Q: The target is the addiction module antidote protein from Campylobacterales.

Target sequence: MKEEFTKFNLEDYLITDELRKEYLNQVLADGDIEEFKRALFYIAKSKGIENVAKKANLNRESFYKMFKENSKPRFESIFKVVNALDIKLVYA

Starting minibinder sequence: MSVEEILDEVIRRIERKIKKGELSEDLRRALSNFLQAKERGDKEAKKKAFEELYRAAVIWAKKQGLSPHRLLGIILRAVLEALEELEEQ

In silico complex, binder last:
């Protein structure tokens, strides 16, 4: 029964853009590509998947496929999603 | 998997990352309460527990000369990572 009460919906706690930016920056600094994809996904969920996907010019199914474990999305698609999150990716 | 096992792993990950010594008792208690609230699923309890965790993290971060948001990011990543690792066991 570990599956239900161990699930952690990180998106519920990414409540400000400053925290979202800091989380993403930390993942960029010492995470791997799967953690980076997951971070983008959690941030997108915290801001609204449908809105983010629309801004990135992706339908909902294509958006979800980008973030599946072991997916290999094109860099162009990643770049569009990052821009659609509307957070500043600048060094501190 | 118990809250105590998760809490121990989370604290270990936080302390290793920040290298500022042990977390305060207030912050440890807030983290324990947050993990317990998550497991019970009560939406209002989860919100209150996170607010207290946020406050305790800000207080402790300022004492350590850390950015509060940096500490919160470390905490949230540590929780996610600990749960994923222990879930796989």
């Amino acid at each position: 029964m570990k599956e239900e009460f161990t699930k952690f919906n990180l998106e519920d706690y990414l409540i400000t853009d400053e925290l979202r930016k800091e989380y993403l920056n930390q993942v960029l600094a010492d995470g791997d590509i799967e953690e980076f994809k997951r971070a983008l996904f959690y941030i997108a969920k915290s801001k609204g998947i449908e809105n983010v996907a629309k801004k990135a010019n992706l339908n909902r199914e294509s958006f979800y496929k980008m973030f599946k474990e072991n997916s290999k999305p094109r860099f162009e698609s990643i770049f569009k999603v990052v821009n659609a999150l509307d957070i500043k990716l600048v060094y501190a | 998997m118990s809250v105590e096992e998760i809490l121990d792993e989370v604290i270990r990950r936080i302390e290793r990352k920040i290298k500022k010594g042990e977390l305060s008792e207030d912050l440890r208690r807030a983290l324990s309460n947050f993990l317990q609230a998550k497991e019970r699923g009560d939406k209002e309890a989860k919100k209150k527990a996170f607010e207290e965790l946020y406050r305790a993290a800000v207080i402790w971060a300022k004492k350590q000369g850390l950015s509060p948001h940096r500490l919160l990011g470390i905490i949230l990543r540590a929780v996610l990572e600990a749960l994923e690792e222990l879930e796989e066991q």

A: Each variant's structure and change in binding are computed predictions, not measurements.

Q: R70, in the binder's helix 4, lies against target E22, and its backbone hydrogen-bonds to target Q26. What's the binding verdict on R70D?

A: Unfavorable: much weaker predicted binding. The binder cannot be placed reliably, but an aspartate would plausibly repel the acidic target E22.

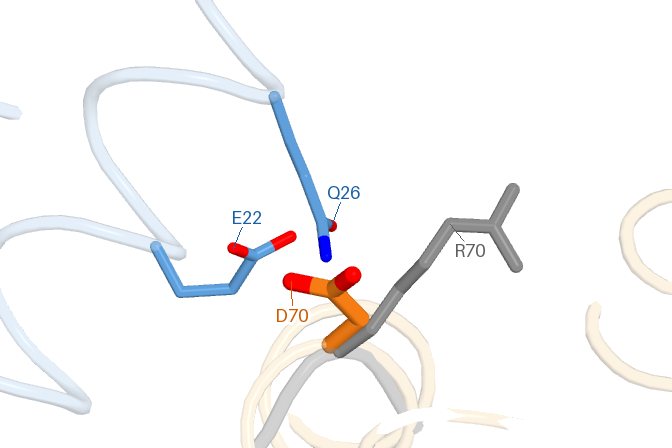
R70D laid onto the earlier pose near target E22 and Q26, with the old side chain gray, the new one orange and target residues blue. The close-ups each come from a single predicted structure, whose polar contacts are dashed; some don't hold up in repeat predictions, and the text doesn't count them.

Q: Binder F50, in helix 3, rests on target Y13 and I15. Does F50L gain or lose affinity?

A: It loses a great deal of predicted affinity, and no dependable pose emerges. Leucine probably cannot replace the ring's broad surface against target Y13.

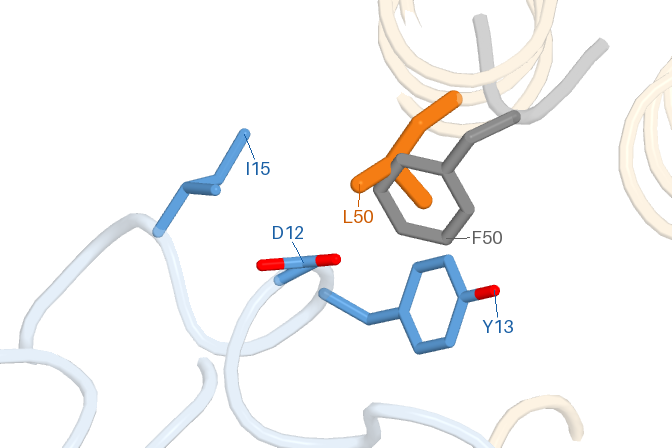
F50L near target D12, Y13 and I15.

Q: Binder K38, in helix 2, touches target F8 and hydrogen-bonds to the target backbone at F5 and K7. Could K38I boost binding?

A: Yes, it is predicted to, and it becomes the current lead. Isoleucine nestles against target F5 and F8, whose rings likely prefer a hydrophobic neighbor, while binder K46 takes over the bond to target K7.

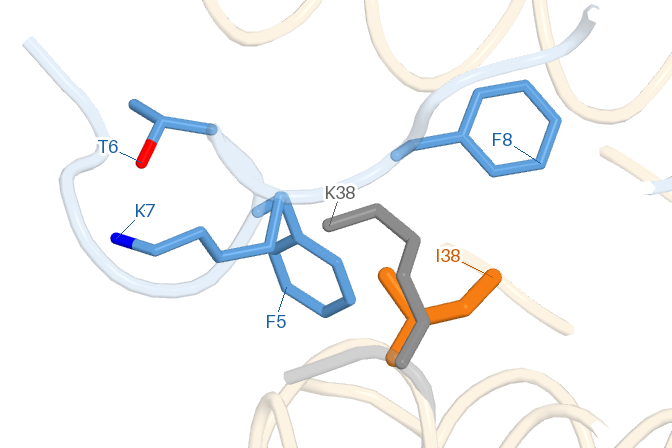
K38I near target F5, T6, K7 and F8.

Q: Binder R77, in helix 4, contacts target Y23, V27 and the Q26 backbone, and forms salt bridges with target D30 and E35. Is R77Y better, worse or equivalent?

A: A far worse binder, as modelled. Tyrosine still lies against this patch and hydrogen-bonds to target E35, but the salt bridges are gone, suggesting that the positive charge matters.

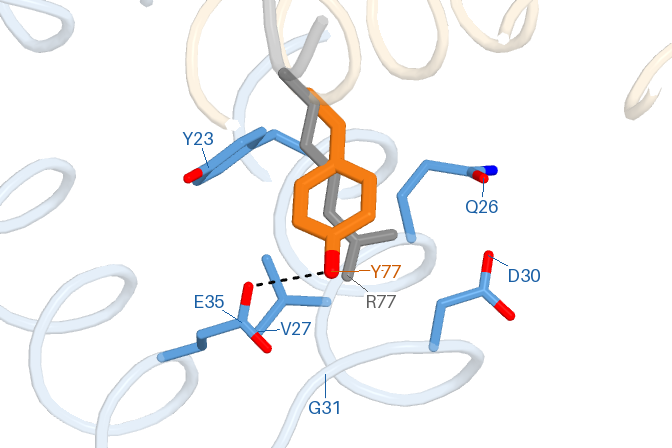
R77Y near target Y23, Q26, V27, D30 and E35.

Q: In the same helix, binder L72 grazes target L19, and binder E81 sits near the like-charged target E35. What's the verdict on changing both along with that arginine, in L72N+R77Q+E81Q?

A: Unfavorable: much weaker computed binding. N72 still grazes target L19, Q77 hydrogen-bonds to target D30 and E35, and Q81 also bonds to that glutamate. Neutral bonds may be poor substitutes for salt bridges, though no mutation is isolated here.

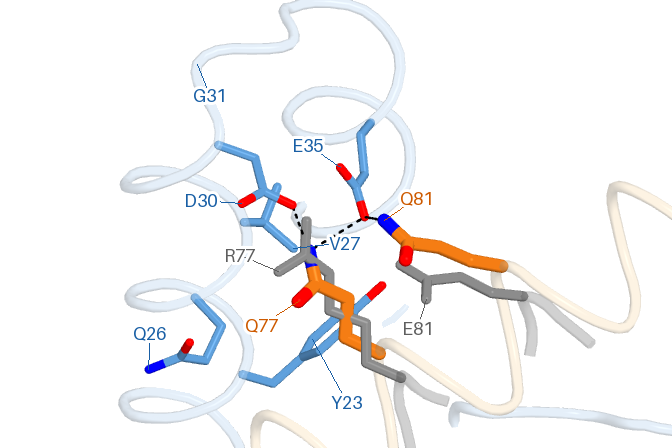
R77Q+E81Q near target Y23, Q26, D30 and E35.

Q: Binder L72 and G73 skim target L19, the glycine also brushing target Y23 and Q26, while binder L80 meets target F8. Does L72Q+G73N+L80V gain or lose affinity?

A: It is expected to lose heavily. With no trustworthy pose, contacts cannot show which mutation is responsible.

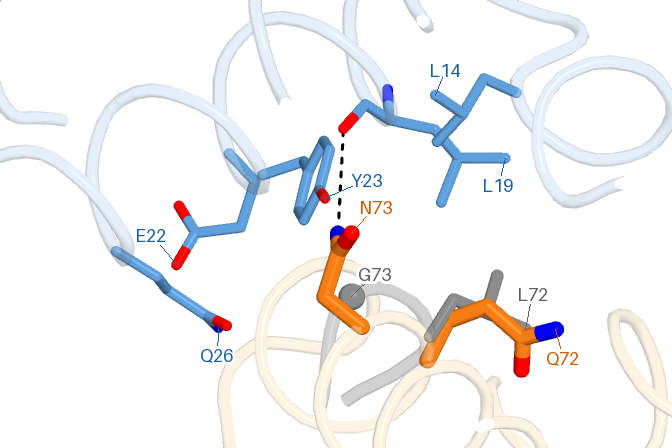
L72Q+G73N near target L19, E22, Y23 and Q26.

Q: Binder V79, in helix 4, also leans on target F8. Could V79P strengthen binding?

A: No, predicted binding falls sharply. Proline makes no consistent target contact, the pose shifts, and binder L83 leaves target F8. Lacking a backbone amide hydrogen, proline probably distorts the helix.

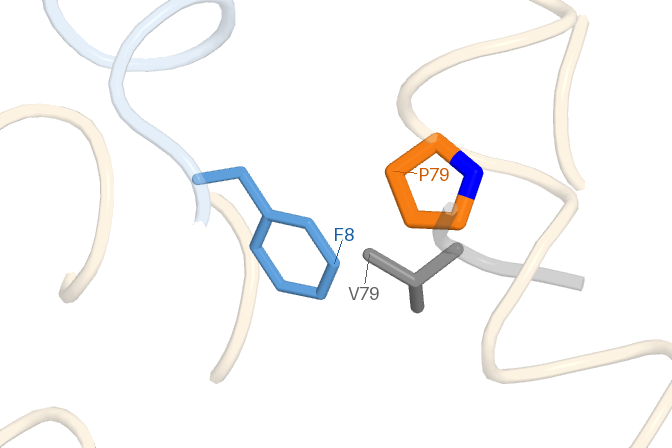
V79P near target F8.

Q: Binder E39, in helix 2, touches target F5 and the like-charged target E4. How does E39R rate against the current lead?

A: About equivalent in the prediction, so it is not kept. Arginine touches target F5 without the repulsion, but hydrogen bonds to target K7 and E18 disappear elsewhere, perhaps offsetting any benefit.

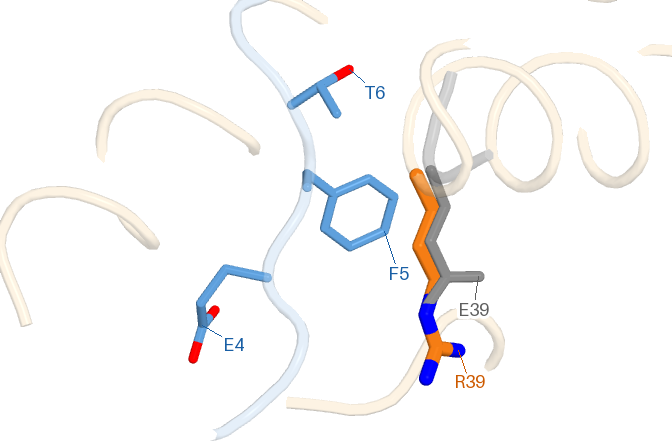
E39R near target E4, F5 and T6.

Q: In binder helix 3, K43 has no regular partner and K46 bonds to the target's K7 backbone. In helix 4, H69 bonds to target E18 and touches target E22. What's the verdict on K43R+K46A+H69Y?

A: Favorable: stronger predicted binding, so all three join K38I in the current lead. R43 touches target N9 and forms salt bridges with target E11 and D12, Y69 covers target E18, L19 and E22, and A46 gives up the backbone bond. Charge pairing and broader packing may both contribute.

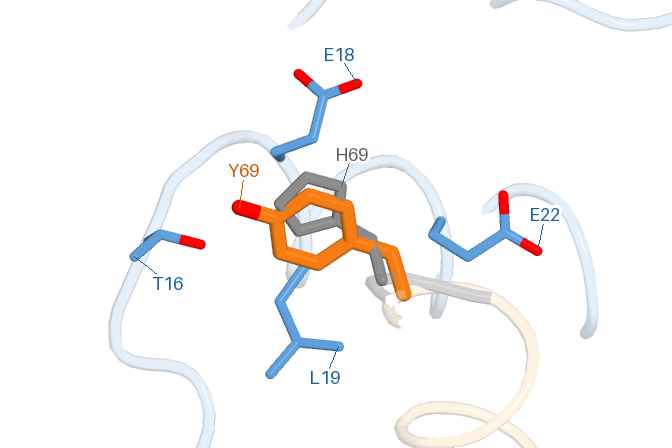
H69Y near target T16, E18, L19 and E22.

Q: Binder E39 now lacks a steady partner, F50 rests on target Y13, and E87, late in helix 4, skims target E4 and K7. Does E39Q+F50L+E87D gain or lose affinity?

A: It loses much of its modelled affinity. Q39 and D87 contact little or nothing, L50 still meets target Y13, and binder R43 loses target N9 and E11. F50L is the likeliest cause, given its effect alone.

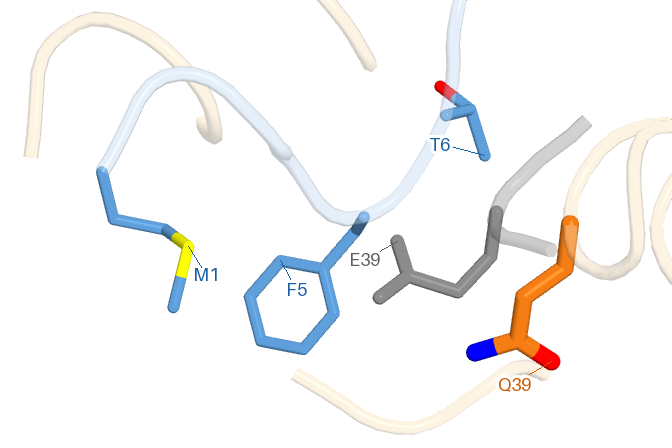
E39Q near target M1, F5 and T6.

Q: Starting again from that unpaired E39 and the F50 ring on target Y13, could E39K+F50L boost binding?

A: No, a large drop is predicted. K39 reaches target F5 and L50 keeps target Y13, but binder R43 loses its bridge to target E11. The shared F50L again suggests that leucine fits this site poorly.

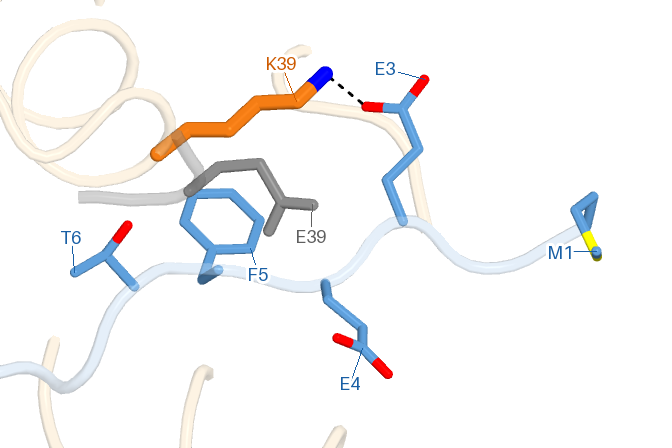
E39K near target E3, E4, F5 and T6.

Q: Binder K47, in helix 3, touches target D12, L72 grazes target L19, and L80 sits against target F8 and R38. Is K47P+L72K+L80H better, worse or equivalent?

A: Far worse by prediction, with the binder's placement uncertain. Proline may disrupt helix 3, and the more polar replacements for leucine may suit their hydrophobic neighbors poorly.

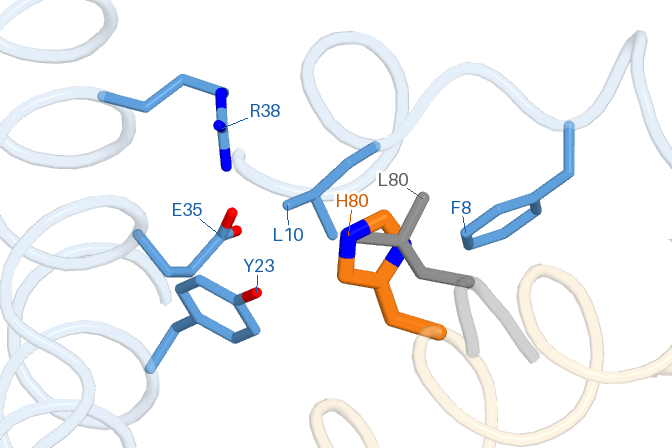
L80H near target F8, L10, Y23, E35 and R38.

Q: Binder G73 scarcely reaches target L19, Y23 and Q26, and E87 only skims target E4 and K7. What's the verdict on G73I+E87A?

A: Favorable: stronger computed binding, and both enter the current lead. I73 fits against target L19, E22, Y23 and Q26, while A87 meets target F5. Isoleucine plausibly fills space that glycine leaves empty, though either mutation could supply the gain.

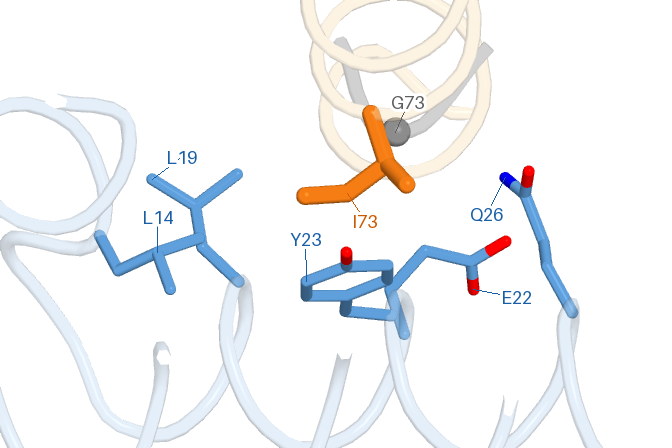
G73I near target L19, E22, Y23 and Q26.

Q: Binder A46 brushes target Y13, where binder F50 rests. Does A46L+F50M gain or lose affinity?

A: It loses predicted affinity. Both new side chains contact target Y13, but binder R43 loses target N9, E11 and D12. Reshaping this patch may cost both the ring packing and the nearby salt bridges.

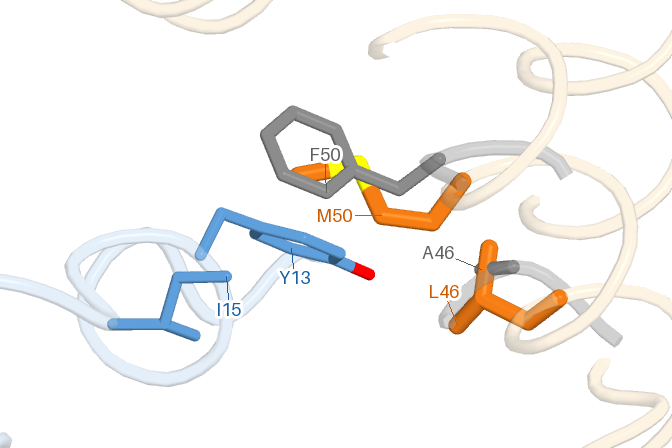
A46L+F50M near target Y13 and I15.

Q: Binder R70 contacts target E22 and Q26, R77 engages target Y23, Q26 and D30, and L80 meets target F8 and R38. Could R70N+R77L+L80Y improve binding?

A: No, binding is expected to weaken. N70 hydrogen-bonds to target E22, L77 keeps only target Y23, and Y80 adds target Y42. Losing the salt bridges from binder R77 to target D30 and binder E84 to target R38 probably outweighs the additions.

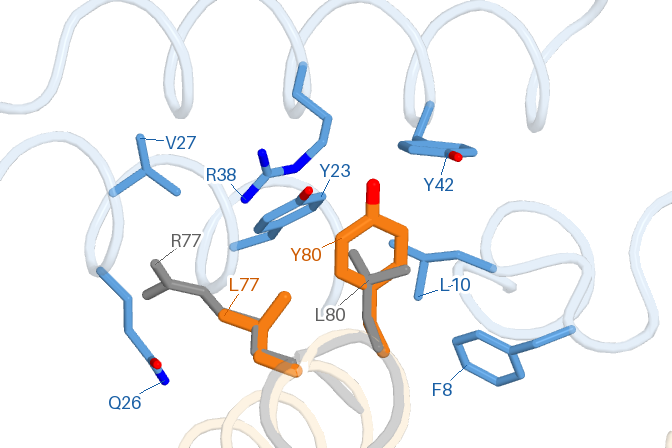
R77L+L80Y near target F8, Y23, Q26, R38 and Y42.

Q: Binder F50 shares target Y13 with L76 of helix 4, which also touches target L10. Is F50M+L76I better, worse or equivalent?

A: A far worse binder, as predicted. M50 keeps target Y13, but I76 touches only target L10, and binder R43 and K47 lose contacts. Poorer packing around target Y13 is a plausible cause, although neither mutation appears alone.

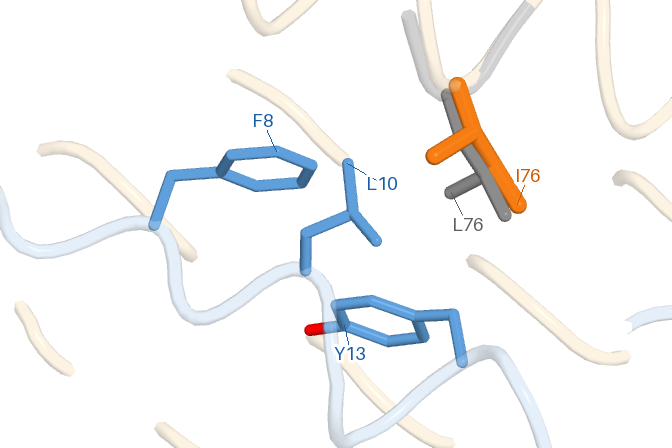
L76I near target F8, L10 and Y13.

Q: Which design comes out best overall?

A: The one carrying K38I+K43R+K46A+H69Y+G73I+E87A, which has a confidently modelled interface and is predicted to bind far better than the start.

Final sequence: MSVEEILDEVIRRIERKIKKGELSEDLRRALSNFLQAIERGDREAAKKAFEELYRAAVIWAKKQGLSPYRLLIIILRAVLEALEELAEQ

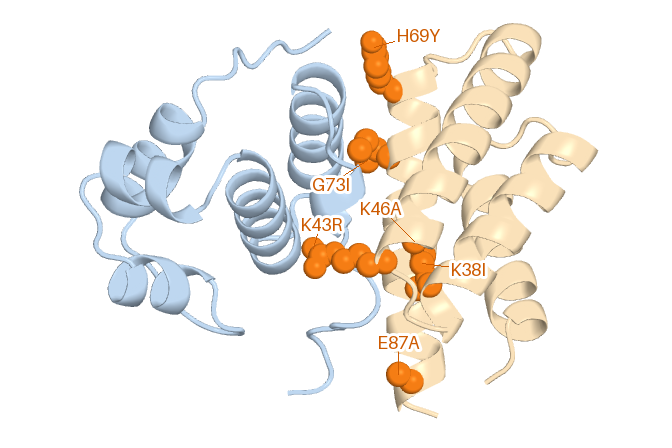
The whole final complex, with the target pale blue, the binder pale orange and side chains that differ from the start as orange spheres.

Q: What does this target want from a binder?

A: The predictions favor hydrophobic packing bordered by complementary charges. Binder F34, I38, V79, L80 and L83 gather around target F8, while aromatic F50 and leucine at 76 cover target Y13. Bulky binder Y69 and I73 lie along the target helix bearing L19 and E22, and small A87 meets target F5, though each arrives with other mutations.

At the edges, they favor arginine at binder 70 and 77, near target E22 and D30, and probably at 43, facing target E11 and D12. Acidic binder E84 pairs with target R38. They disfavor an acid at binder 70, a neutral residue at 77, losing the ring at 50, and proline within the contacting helices.